# Side-chain fit between a nanobody and a bacterial HEPN domain protein

A helical surface that mixes small alanines with larger hydrophobic and charged residues poses a twofold chemical problem: a binder must cover the nonpolar patches while accommodating the charges around them. The target here, a bacterial HEPN domain-containing protein, presented such a surface to a 121-residue nanobody. All structures and binding outcomes below were computed, and none was measured experimentally.

Target sequence: MSQTEIRALLEKAKASLAAAQTLLREGYDDFAASRGYYAMFYVAEALLLALGHSYSKHAAVIAAFGREYAKTGVLDPKFHRLLLDAYRIRNVGDYEIGTPVPKEKAEDICHWAAEFIQAAETYLSKKSSSE

Starting nanobody: QVQLVESGGGLVQAGGSLRLSCTASGYTKIPVMLAWYRQAPGKERELVAAIDLEGETVYADSVKGRFTISRDNTKNTVSLQMDSLKPEDTAVYYCNAVVTDLGSFNVEEFWGQGTQVTVSS

Backbone model:
Amino acid sequence: MSQTEIRALLEKAKASLAAAQTLLREGYDDFAASRGYYAMFYVAEALLLALGHSYSKHAAVIAAFGREYAKTGVLDPKFHRLLLDAYRIRNVGDYEIGTPVPKEKAEDICHWAAEFIQAAETYLSKKSSSE
Amino acid sequence: QVQLVESGGGLVQAGGSLRLSCTASGYTKIPVMLAWYRQAPGKERELVAAIDLEGETVYADSVKGRFTISRDNTKNTVSLQMDSLKPEDTAVYYCNAVVTDLGSFNVEEFWGQGTQVTVSS
């Protein structure tokens, strides 16, 4: 049951990244940044669900990922910073009138999401194999 | 193999409405993005509207407020409700699906044959 949900979250992450890349190509940088952030968010949720944890708020997911995976060194600590940066950039694009997300930042988020997905898949596949 | 089957094009008076529909088949995963593009004679193909798996939408500025995109994930169908049509909306409309191979992150795009929309003044 939770293995199925973990796979579903990782699939949502990959689908969100593919959508973000399309939007970036078409010049919809704010929407691309939003989809790229959600790709990273779903990765964090999948990793936390692998520990039996789930949270209802974005800030709680980000904090718990930082605590359980980044601070411990289980995954590269940079991913907590990148997830938090993506969250902040997405919030500026969603709520700040007249301040569009720069294309460079939307590109960054898409690259961060791709790297985070890869790291999470590598970690989760090794964990499954050791059983 | 992936196939996109379009319907709903035609001739309509300015101020009228049309509903385009497109069904995607031939793959095992739901498309991550479905879209409508259009191409007027002598012009580049342009994005009209897109909708992702989560239901989030984007619209070209020229159609915002007049066109509505929707998708039915159980049938892999995308629709475009076009209201308050103007002569400048005259174009061939193409259905587009973005599918990814999640194992390799390869992005593939598939296109319909196109359906003509003509808005007379």

Residues are numbered sequentially along each chain, without an antibody numbering scheme. Each candidate carried one swap in the nanobody and was compared with the best design so far.

## CDR3 and CDR1 near the target's E11

The first candidate carried L102->A in CDR3. The leucine had packed against the target's E11 and K14, with a backbone hydrogen bond to K14. The swap likely disfavored complex formation and was dropped. No reliable pose emerged. Alanine retains the backbone groups, so the probable cause was the loss of side-chain bulk against the helix.

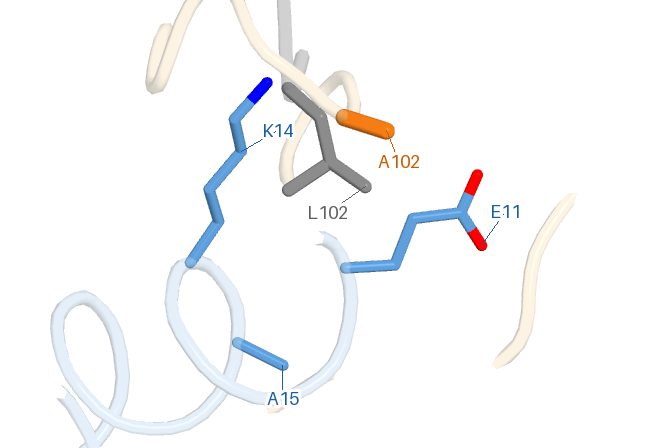
L102->A laid onto the earlier pose beside target E11, K14 and A15, with the old side chain gray, the new one orange and target residues blue. Only one of the repeated predictions is pictured each time, with dashes for its possible hydrogen bonds; a bond that most other predictions lack is treated as absent in the text.

K29->E reversed the charge of a CDR1 residue that had no consistent contact with the target. This binder was predicted to underperform the starting design, which was retained. Its placement was uncertain, but a glutamate here may have been repelled by the target's nearby E11.

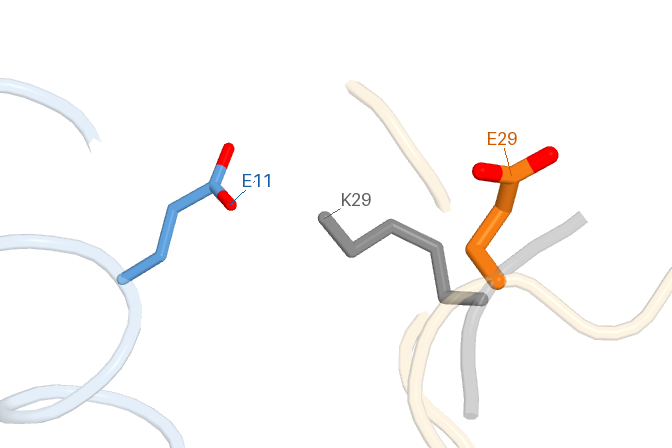
K29->E laid onto the earlier pose, with target E11.

## CDR2 around the target's R35 and F31

D52->G removed a CDR2 side chain that had formed a salt bridge with the target's R35. Predicted affinity fell, and the aspartate stayed. The candidate had no dependable pose. Glycine could have cost both the charge pairing and some of the loop's rigidity.

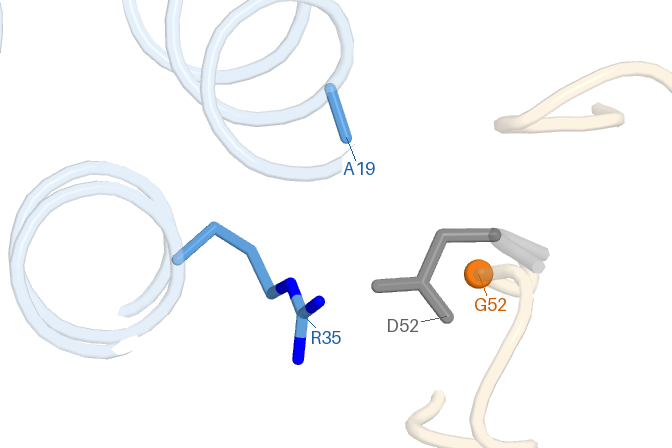
D52->G, with target A19 and R35.

E56->S shortened and neutralized another CDR2 residue, one that had only grazed the target's R35. The swap likely weakened binding and was set aside. The complex could not be modelled with confidence, and so faint an original contact did little to explain why.

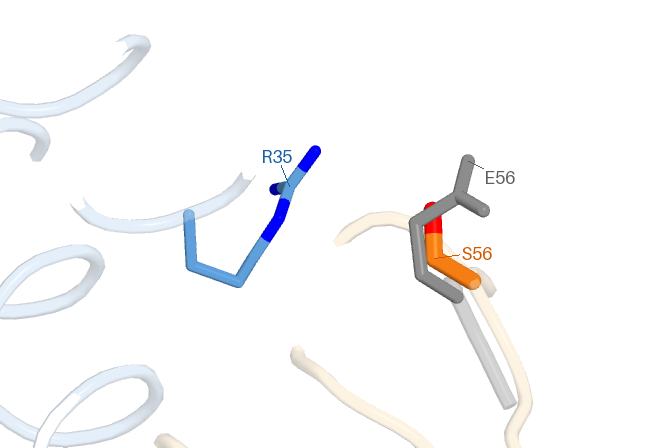
E56->S, with target R35.

V58->M lengthened a CDR2 side chain nestled against the target's L23, Y28 and F31. The methionine binder was expected to bind less well than the starting design, so valine remained. No convincing pose was found, perhaps because the longer chain overfilled a space that valine already fitted.

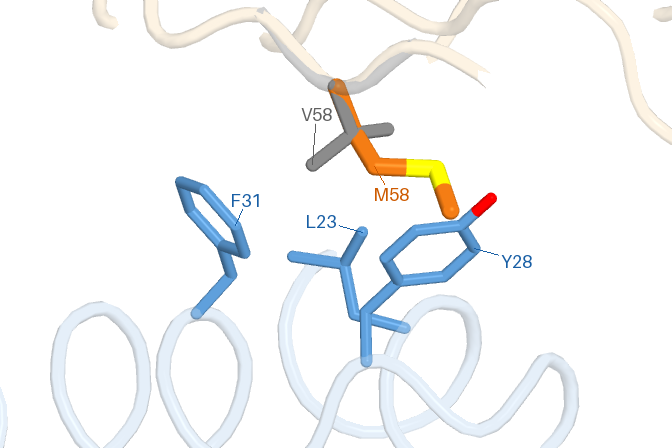
V58->M laid onto the earlier pose, with target L23, Y28 and F31.

## CDR3 along the target's K14

F105->M replaced a CDR3 ring that had rested on the target's K14 and L17. Modelled affinity rose, making this the best design so far. Methionine kept only the K14 contact, so added packing did not explain the gain. A flexible chain may simply have settled more easily beside the lysine.

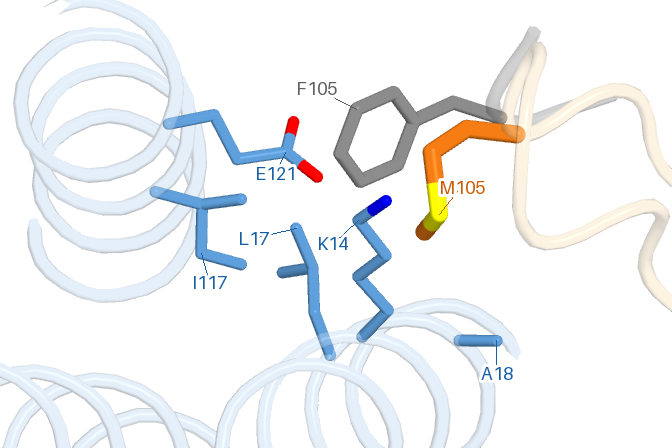
F105->M, with target K14, L17, A18, I117 and E121.

L102->Y placed an aromatic ring where leucine had met the target's E11 and K14. The swap likely favored complex formation and was carried forward. Tyrosine preserved both contacts and the backbone hydrogen bond to K14, and also reached A15, although the binder's T100 lost its packing against target A18. Together with the alanine result, this suggested that position 102 benefited from broad coverage of the helix.

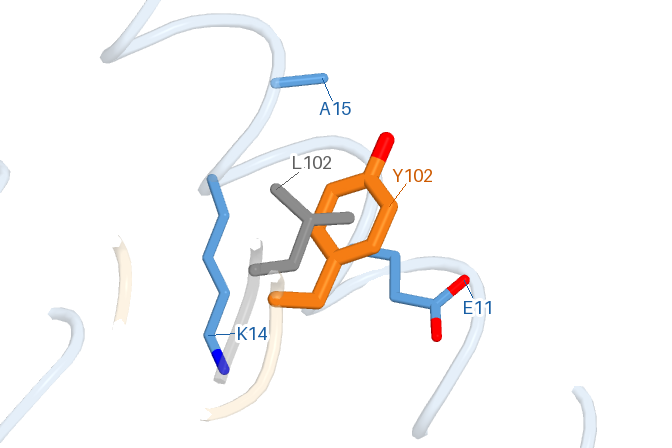
L102->Y, with target E11, K14 and A15.

## The target's nonpolar face from A15 to F31

V58->F introduced a ring in place of the valine lying against the target's L23, Y28 and F31. This binder was predicted to fall far short of the best design so far and was discarded. Like the methionine variant, it had no reliable pose. Both larger residues fared worse despite being hydrophobic, which pointed to limited room.

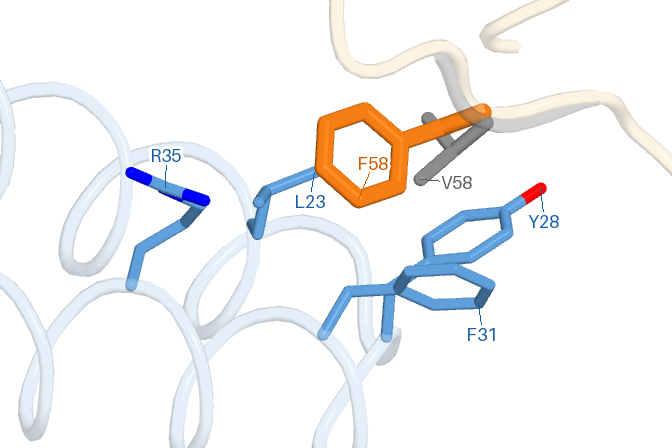
V58->F laid onto the earlier pose, with target L23, Y28, F31 and R35.

L53->F enlarged a CDR2 residue that had only brushed the target's A15. Computed affinity increased, and the swap was kept. Phenylalanine packed against K12, A15 and S16 of the target. The small alanine and serine probably left a shallow surface that a flat ring could cover more fully than leucine.

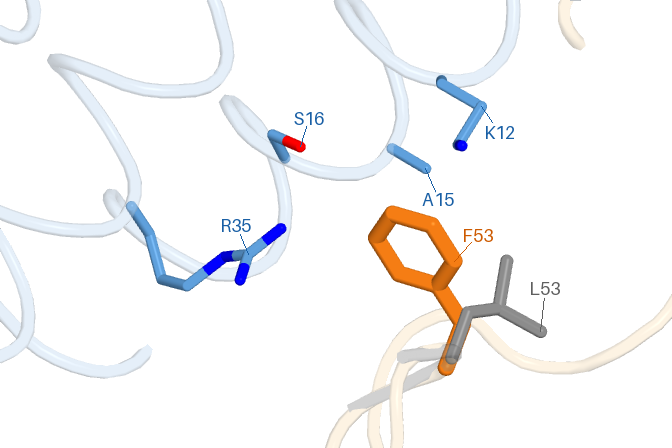
L53->F, with target K12, A15, S16 and R35.

M33->L altered a CDR1 residue that had lain against the target's A19 and L23. The swap likely strengthened binding, and this candidate became the best design so far. Leucine packed against target T22 instead. The shift alone did not explain the gain, though a shorter, less flexible chain may have been easier to order on binding.

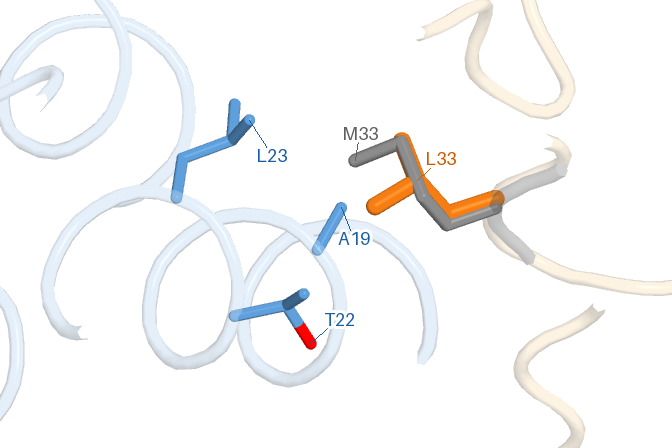
M33->L, with target A19, T22 and L23.

V107->T added a hydroxyl to a CDR3 position in marginal contact with the target's A18. The binder was predicted to roughly match the best design so far, so valine was retained. Threonine remained just as peripheral, while the binder's framework Y37 lost a hydrogen bond to target R25. The similar shapes and minimal contact probably made the two residues nearly interchangeable.

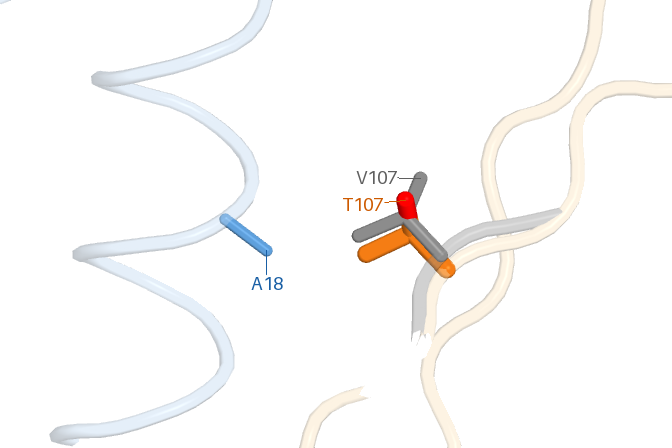
V107->T, with target A18.

L33->I moved the branch point of the side chain resting on the target's T22. Predicted affinity dropped sharply, and leucine stayed. Isoleucine touched both A19 and T22. Elsewhere, the binder's V32 gained contact with target A18 and its E56 with target F31, while its E54 lost packing against target Y42. Branching next to the backbone may have shifted the loops unfavorably, although these contacts did not account for so large a decline.

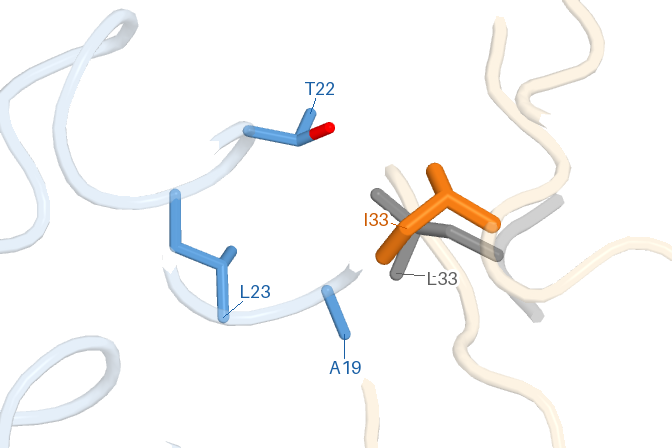
L33->I, with target A19, T22 and L23.

## Contacts at the target's R35, A15 and A18

E56->R reversed the charge of the CDR2 residue at the fringe of the target's R35. The swap likely left complex formation about unchanged and was not adopted. Arginine packed against R35 despite their like charges, and the binder's Y37 lost hydrogen bonds to target R25 and E26. Since serine had fared worse, side-chain length may have mattered more here than the sign of the charge.

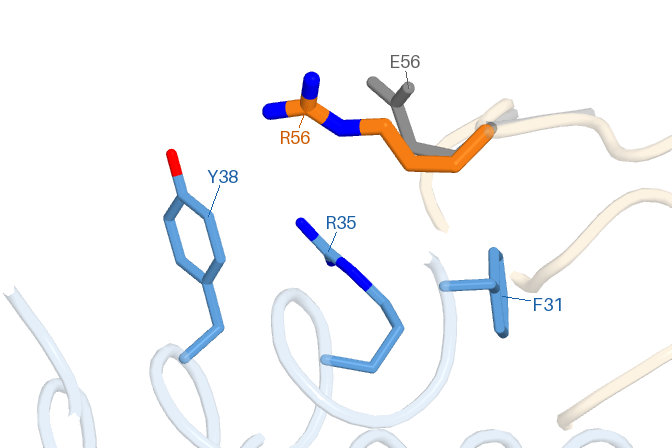
E56->R, with target F31, R35 and Y38.

V32->E put a carboxylate in CDR1 where valine had packed against the target's A15. This binder was expected to bind far more weakly than the best design so far and was rejected. No trustworthy pose was obtained. Burying a charge against alanine would plausibly have stripped it of water without supplying a partner.

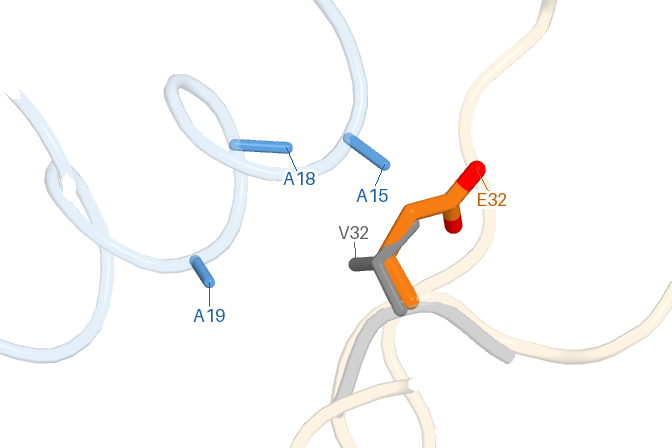
V32->E, with target A15, A18 and A19.

T100->L exchanged a small polar CDR3 residue, by then only skimming the target's A18, for a larger hydrophobic one. Predicted affinity improved, and the swap was kept. Leucine packed against target K14 and A18, probably covering nonpolar surface that threonine had left open. The binder's framework A60 also gained a backbone hydrogen bond to target Y28, while its Y37 lost the hydrogen bond to R25.

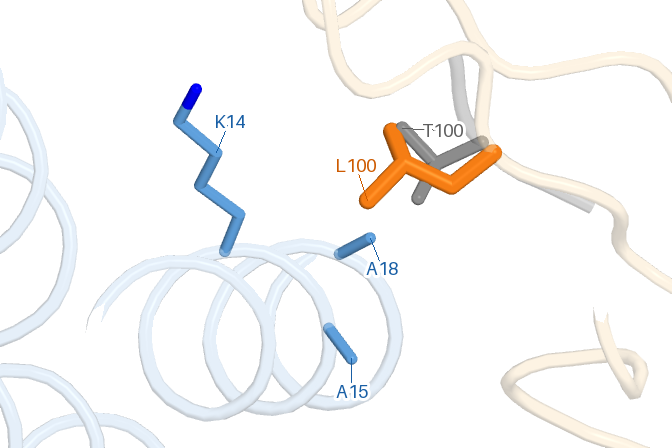
T100->L, with target K14, A15 and A18.

## The assembled interface

The best design overall combined M33->L, L53->F, T100->L, L102->Y and F105->M. It was predicted to bind far better than the starting nanobody, with a confidently modelled interface.

Final nanobody: QVQLVESGGGLVQAGGSLRLSCTASGYTKIPVLLAWYRQAPGKERELVAAIDFEGETVYADSVKGRFTISRDNTKNTVSLQMDSLKPEDTAVYYCNAVVLDYGSMNVEEFWGQGTQVTVSS

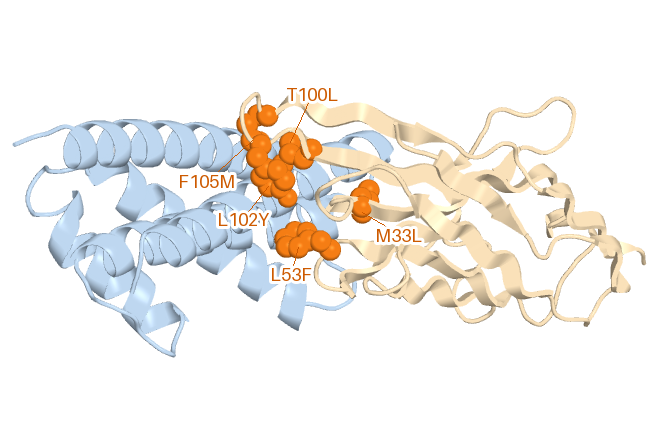
The final complex, with the target pale blue, the binder pale orange and the side chains that differ from the start as orange spheres.

The predictions favored broad, largely nonpolar coverage of the target helix from E11 to L23. On the binder, this meant aromatic rings at 53 and 102, leucine at 33 and 100, and a flexible methionine at 105. Valine was preferred at 32, against target A15, and at 58, against target L23, Y28 and F31.

Polar contacts bordered this core in the final model. The binder's K29, E54 and E109 paired with the target's E11, R35 and R25, respectively, and its Y37 hydrogen-bonded to target E26. The binder's D52 now packed against target F31. Of these binder residues, only K29 and D52 were varied, and the predictions favored keeping both.

The predictions argued against a negative charge at binder positions 29 or 32, larger side chains at 58, isoleucine at 33, and trimming 52, 56 or 102 to small residues. They favored added bulk where the target left open surface, and compact side chains where the fit already appeared close.